User: The target is a bacterial M67 family metallopeptidase.

Target sequence: MKVRISRGILEQIMSEAAADGNEVCGLLLGEGRRIRAIRPAANVAADPARHFELDPAVLIAAYRAARGGGARIIGHYHSHPGGVAVPSATDAACAMADGSLWLIVGGGAARLWVATGEDENARFVEALLDIL

Starting nanobody, numbered sequentially along the chain: QVQLQESGGGLVQPGGSLRLSCAASGSISGILMMGWYRQAPGKQREQVATIFSDGDADYADSVKGRFTISRDNAKNTVYLQMNSLKPEDTAVYYCNALSLLPRFNRKESWGQGTQVTVSS

Modelled complex:
């Protein structure tokens, strides 16, 4: 599976992650296999260096915009400061088998994962980023 | 998990009014929005009204000015006040909630539906 993303969007995500000792996070907006935009969100977790929770206000605004004809929420991105661009055990345990995109940044890399379900268990399958 | 229980449907004459209620229970602290959808026979389910956790509301164009969505936070209940009802409003009305779960997971919850019939 290949998912398209512009170099500018990817560079923005990487830059935000590199500049922050906490986990950064935000929304991926677009359709299907195309990330058209991002929406950065404040990390409102109690321990943001090790966990992330997206600011709900950003999520509400994105849903309102999508209902008005804007781009849909197709996934999220987050960073692993000091870690690797692979879903953690916590990510795997929490994932819903909904086909959403998980763009994870760590170790100077960005890797894209799809939360999919076979046999009623969610799992991650790596997707290829096709940089435009 | 969120459970939704609808009430208030029924038969009403054109021009009449009904108030639908939807009580939410379970893991309600993560709810981002609640609302009402409707489905008439042979048609796709369509959005009617949505109330967001910040208090703002959206309406379908066909119901603006006639329907009002509101929330009683103490009862975790959302209401749809439907005035000036028309035969075109006849449908099964479904309560819906969208919840934010850990690690950005999202889950929709649906009620079983309540019939609204507008007929002379």
């Amino acid at each position: 599976m290949k998912v398209r993303i512009s170099r500018g969007i990817l560079e923005q995500i990487m830059s935000e992650a590199a500049a922050d000792g906490n986990e950064v996070c935000g929304l991926l907006l677009g359709e299907g296999r195309r990330i058209r935009a991002i929406r950065p969100a404040a990390n409102v977790a109690a321990d943001p260096a090790r966990h992330f929770e997206l600011d709900p206000a950003v999520l509400i605004a994105a849903y309102r915009a999508a209902r008005g004809g804007g781009a849909r929420i197709i996934g999220h991105y987050h960073s692993h400061p000091g870690g690797v661009a692979v879903p953690s055990a916590t990510d795997a345990a929490c994932a819903m088998a909904d086909g959403s995109l998980w763009l994870i940044v760590g170790g100077g890399a960005a890797r894209l994962w799809v939360a999919t379900g076979e046999d009623e268990n969610a799992r991650f399958v790596e997707a290829l980023l096709d940089i435009l | 998990q969120v459970q939704l229980q609808e009430s208030g449907g029924g038969l009403v004459q054109p021009g009449g009014s009904l108030r639908l209620s939807c009580a939410a229970s379970g893991s309600i602290s993560g709810i981002l929005m609640m609302g009402w959808y409707r489905q008439a026979p042979g048609k796709q389910r369509e959005q009617v009204a949505t109330i967001f956790s910040d208090g703002d509301a959206d309406y379908a164009d066909s119901v603006k000015g006639r329907f009002t969505i509101s929330r009683d936070n103490a009862k975790n209940t959302v209401y749809l006040q439907m005035n000036s009802l028309k035969p075109e409003d006849t449908a099964v009305y479904y309560c819906n909630a969208l919840s934010l779960l850990p690690r950005f997971n999202r889950k929709e919850s649906w009620g079983q539906g309540t019939q609204v019939t507008v007929s002379s």

Expert: All structures and binding effects here are computed, and none has been tested experimentally.

User: The binder's Ser53 only grazes target Ile60. Quick sanity check on Ser53 to Lys: gain, loss, or wash?

Expert: A predicted wash, so serine stays. Lysine also just brushes Ile60, probably too lightly to matter.

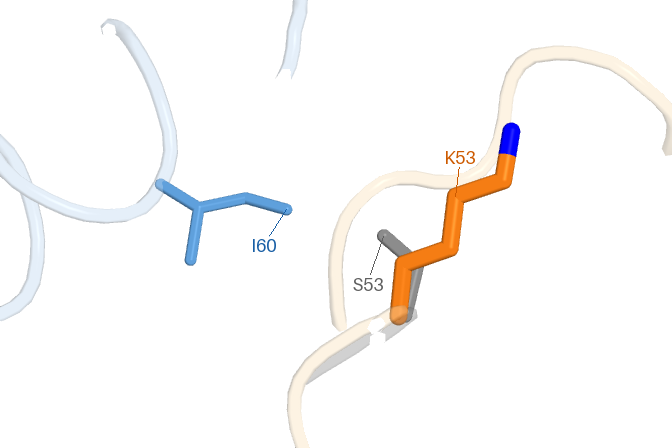
Ser53 to Lys beside target Ile60, with the old side chain gray, the new one orange and the target blue. These views use one predicted model apiece and draw its polar contacts as dashes; the text goes by what most predictions agree on, which may be fewer bonds.

User: Binder Phe104 nestles among target Leu27, Leu54, Leu59, Ile73, Gly75 and His76. Weaker or stronger with Phe104 to Ile?

Expert: Weaker, by prediction. No reliable pose emerges, but isoleucine may be too small for this largely nonpolar pocket.

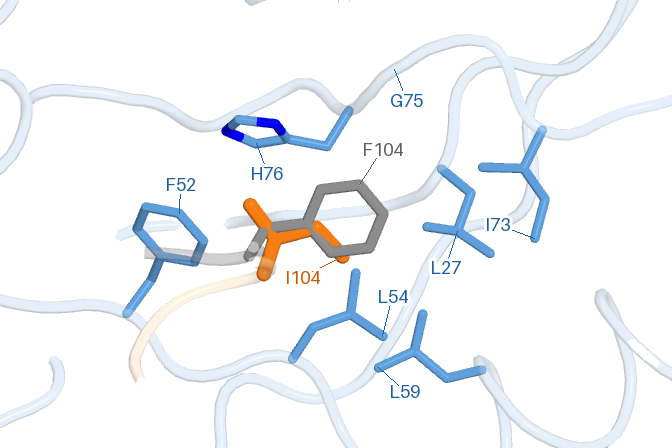
Phe104 to Ile among target Leu27, Leu54 and His76.

User: Binder Arg103 touches target Phe52, Thr90 and Cys94, hydrogen-bonds to His78 and forms a salt bridge with Asp91. Arg103 to His: keep or toss?

Expert: Either. Predicted binding is about the same, and arginine stays. Histidine contacts target Phe52, Cys94 and Trp102, and hydrogen-bonds to Asp91 and, through its backbone, Glu53, perhaps offsetting the lost salt bridge.

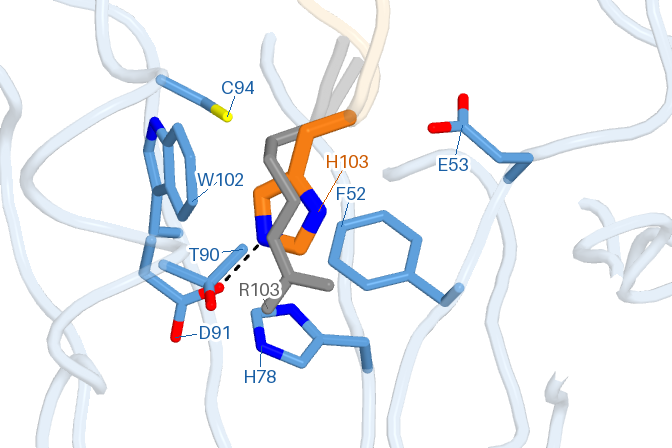
Arg103 to His near target Phe52, Glu53 and Asp91.

User: Back to the binder's pocket residue. Is Phe104 to His a gain, loss, or wash?

Expert: A predicted loss, with no dependable pose. A smaller, more polar ring probably suits the target's leucines poorly.

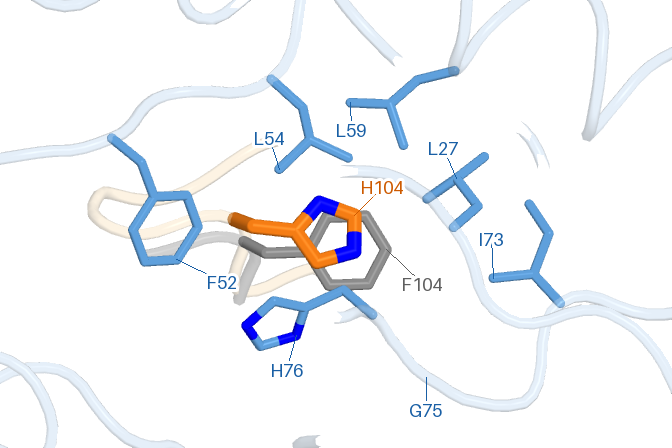
Phe104 to His among target Leu27, Leu54 and Ile73.

User: Binder Leu100 rests on target Leu59. Weaker or stronger with Leu100 to Lys?

Expert: Stronger in the model, making this the current lead. Lysine lies against target Pro56 and Leu59 and forms a salt bridge with Glu53, so its carbon stem likely preserves packing while its tip adds a charge pair. Binder Arg103 gains backbone-mediated hydrogen bonds with target Phe52, Glu53 and Leu54, though some contacts go, including its bond to His78.

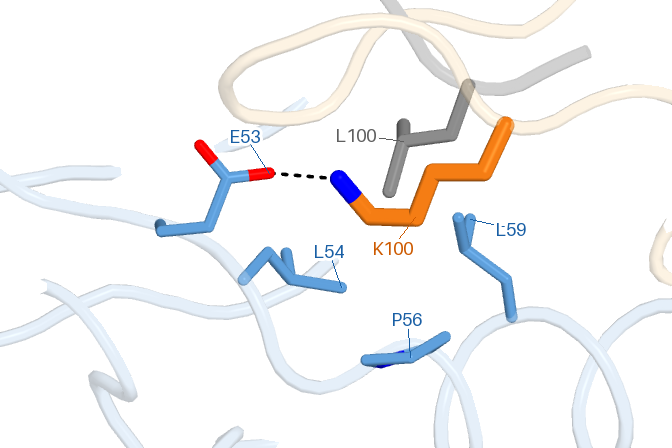
Leu100 to Lys near target Glu53, Pro56 and Leu59.

User: Binder Leu98 sits against target Tyr63. Leu98 to Trp: keep or toss?

Expert: Toss; predicted binding worsens. Tryptophan still touches Tyr63, but binder Arg106 loses that residue, and binder Tyr37 switches its hydrogen bond from target Arg67 to Tyr63. The bulk seems to disturb its neighbors.

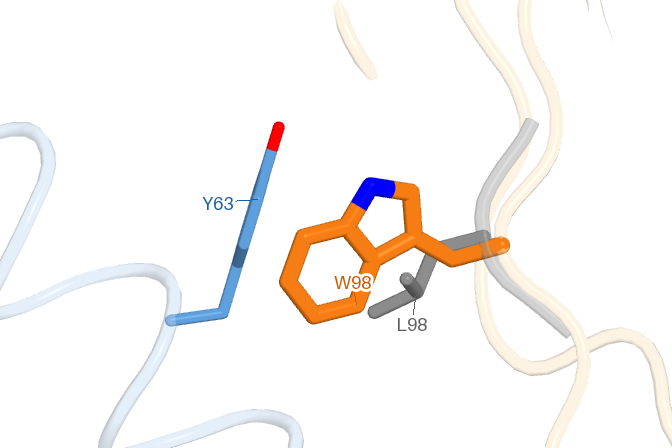
Leu98 to Trp beside target Tyr63.

User: Binder Leu32 contacts target Leu59 and Ile60. Quick check on Leu32 to Arg: gain, loss, or wash?

Expert: A large predicted loss. There is no trustworthy pose to inspect, but burying a charge against those greasy helix residues is probably costly.

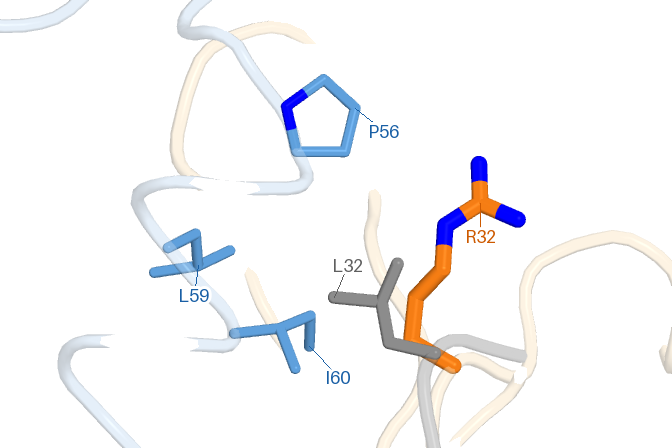
Leu32 to Arg near target Pro56, Leu59 and Ile60.

User: The binder's own Phe52 leans on target Ile60 and Arg64. Weaker or stronger with Phe52 to Tyr?

Expert: Stronger, as computed, so it joins Lys100 in the current lead. Tyrosine touches the same residues, leaving the gain unexplained by contacts.

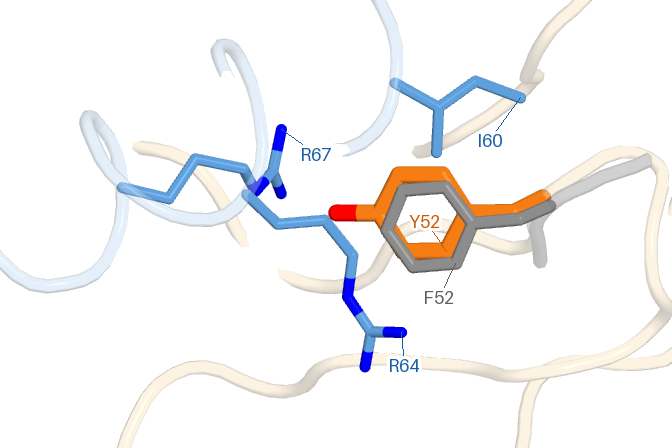
Binder Phe52 to Tyr near target Ile60, Arg64 and Arg67.

User: That tyrosine now covers target Ile60 and Arg64. Tyr52 to Arg: keep or toss?

Expert: Toss; modeled binding worsens sharply. The binder adopts a different pose, with arginine merely skimming target Ala89, Thr90 and Ala93. The ring may help hold this design in place.

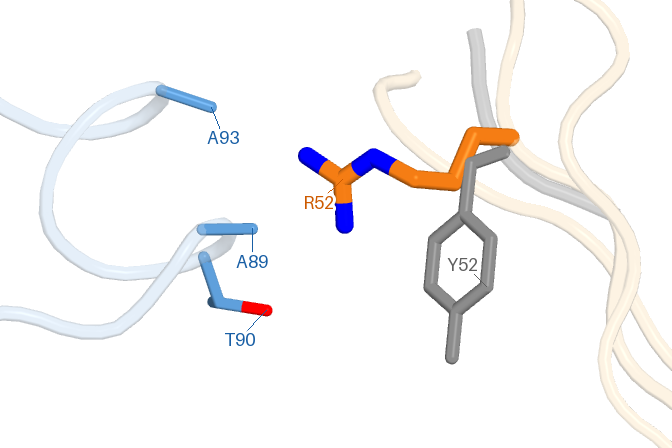
Tyr52 to Arg near target Ala89, Thr90 and Ala93, with the old binder laid onto the new pose.

User: In the current lead, Phe104 touches target Phe52, Leu54, His76 and Trp102. Phe104 to Trp: gain, loss, or wash?

Expert: A large predicted gain, and the replacement is carried forward. Tryptophan fits against target Leu54, Gly75, His76 and Ser100 and hydrogen-bonds to His76. Binder Arg106 shifts its packing from target Tyr63 to Leu59. The larger ring probably fills the pocket better while adding a polar contact, consistent with the smaller isoleucine and histidine faring poorly.

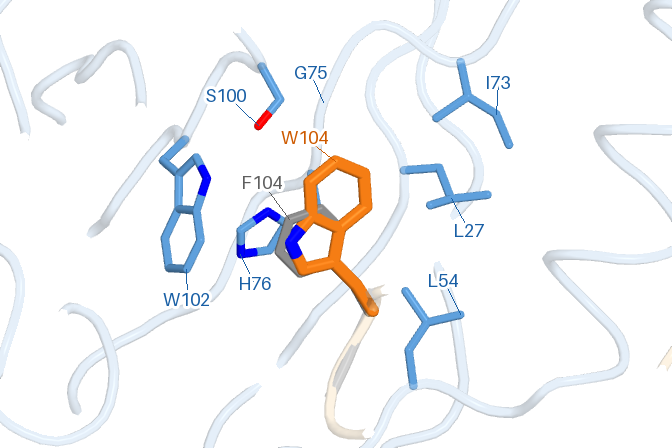
Phe104 to Trp among target Leu54, Gly75, His76 and Ser100.

User: Binder Arg103 now touches target Phe52 and Cys94, pairs with Asp91, and bonds through its backbone to Glu53 and Leu54. Weaker or stronger with Arg103 to Gly?

Expert: Weaker, by prediction. The backbone bonds survive and binder Trp104 gains contacts, but the side-chain packing and salt bridge at 103 vanish. Glycine may also loosen the loop.

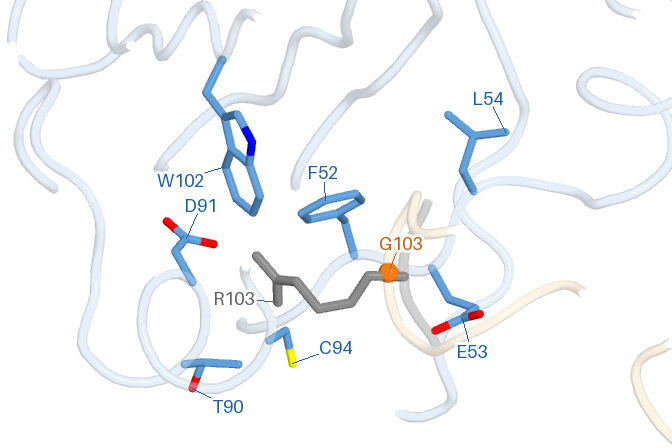
Arg103 to Gly near target Phe52, Asp91 and Cys94.

User: Binder Leu98 still rests on target Tyr63. Leu98 to Ser: keep or toss?

Expert: Toss; expected binding is far worse. Serine makes no lasting target contact, and binder Arg106 moves its packing from target Leu59 to Tyr63. Together with the Leu98 to Trp step, this suggests a need for a medium-sized nonpolar side chain.

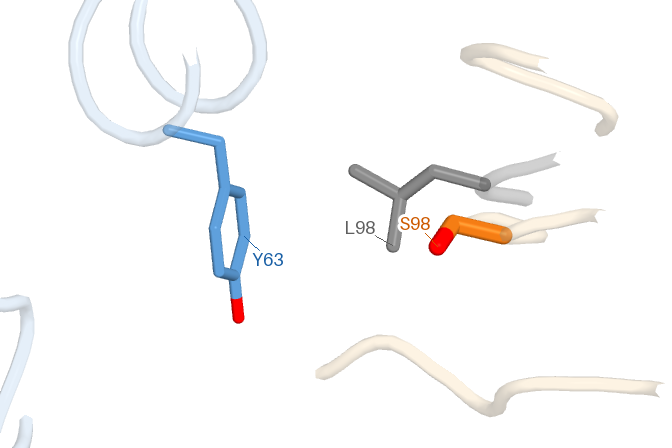
Leu98 to Ser beside target Tyr63.

User: Return to binder Arg103, on target Phe52 and Cys94 and paired with Asp91. Arg103 to Thr: gain, loss, or wash?

Expert: A wash in the model, so arginine remains. Threonine keeps that packing and the backbone bonds without the salt bridge. Given histidine and glycine, packing seems to matter more here than charge.

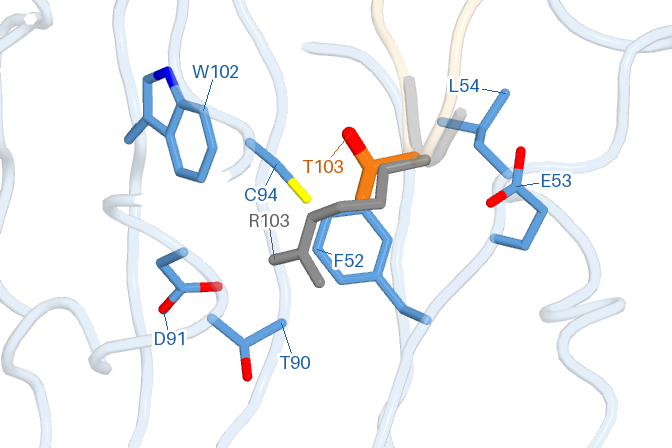
Arg103 to Thr near target Phe52, Asp91 and Cys94.

User: Binder Leu32 lies on target Leu59 and Ile60. Weaker or stronger with Leu32 to Ile?

Expert: Neither, as predicted, and leucine stays. Isoleucine keeps both contacts, presumably because it offers a similar nonpolar surface.

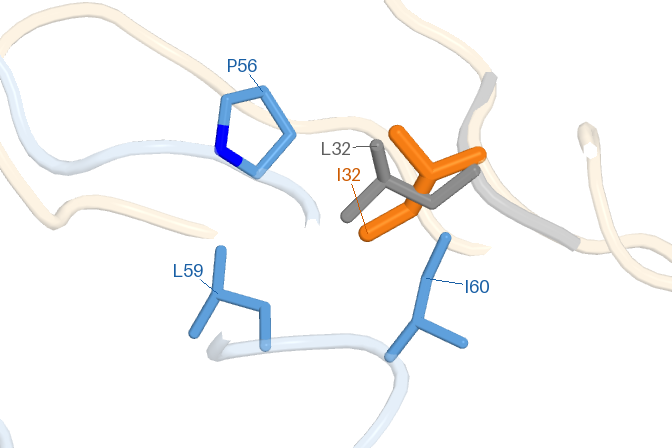
Leu32 to Ile near target Pro56, Leu59 and Ile60.

User: Binder Tyr52 still meets target Ile60 and Arg64. Tyr52 to Arg, now with Trp104 present: keep or toss?

Expert: Either. Predicted binding hardly changes, and tyrosine stays. This time arginine keeps both partners. Binder Thr50 gains a hydrogen bond to target Arg64, while binder Tyr37 loses its bond to target Arg67. Trp104, the only sequence difference from the earlier step, may anchor the pose enough to tolerate this replacement.

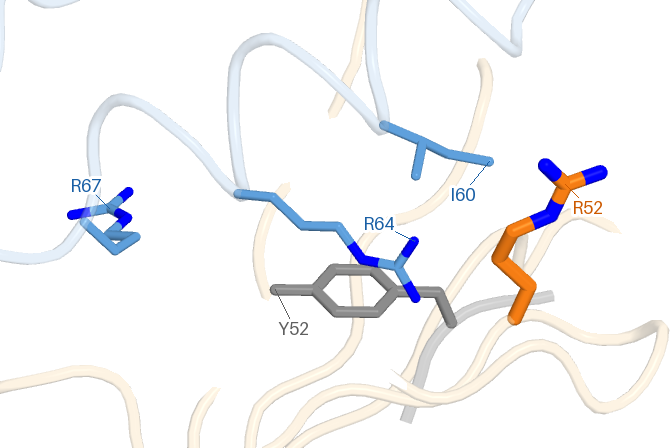
Tyr52 to Arg near target Ile60, Arg64 and Arg67.

User: Which design is best overall?

Expert: The one carrying Phe52 to Tyr, Leu100 to Lys and Phe104 to Trp. It is predicted to bind far better than the start, with a confidently modeled interface.

Final sequence: QVQLQESGGGLVQPGGSLRLSCAASGSISGILMMGWYRQAPGKQREQVATIYSDGDADYADSVKGRFTISRDNAKNTVYLQMNSLKPEDTAVYYCNALSKLPRWNRKESWGQGTQVTVSS

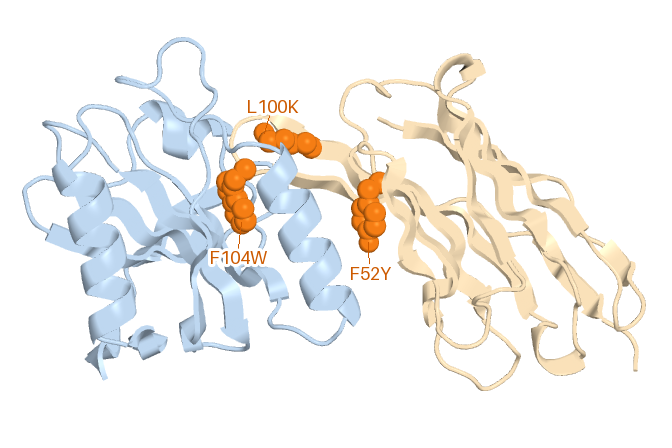
The final complex, with the target pale blue, the binder pale orange and the changed side chains as orange spheres.

User: What does this target want from a binder?

Expert: The predictions favor a large aromatic at binder position 104, ideally tryptophan, beside target Leu54 and His76, and lysine at 100 to reach target Glu53. They favor medium-sized nonpolar residues at binder 32 and 98, against the target helix bearing Leu59, Ile60 and Tyr63. Tyrosine suits binder 52, over target Ile60 and Arg64, with binder Asp56 and Asp58 pairing with that arginine. Binder 103 supplies backbone hydrogen bonds and accepts varied side chains that touch target Phe52 and Cys94.

On the binder, the predictions argue against smaller residues at 104, arginine at 32, serine or tryptophan at 98, and glycine at 103. Arginine at 52 is tolerated only in the design with Trp104, and brings no predicted gain.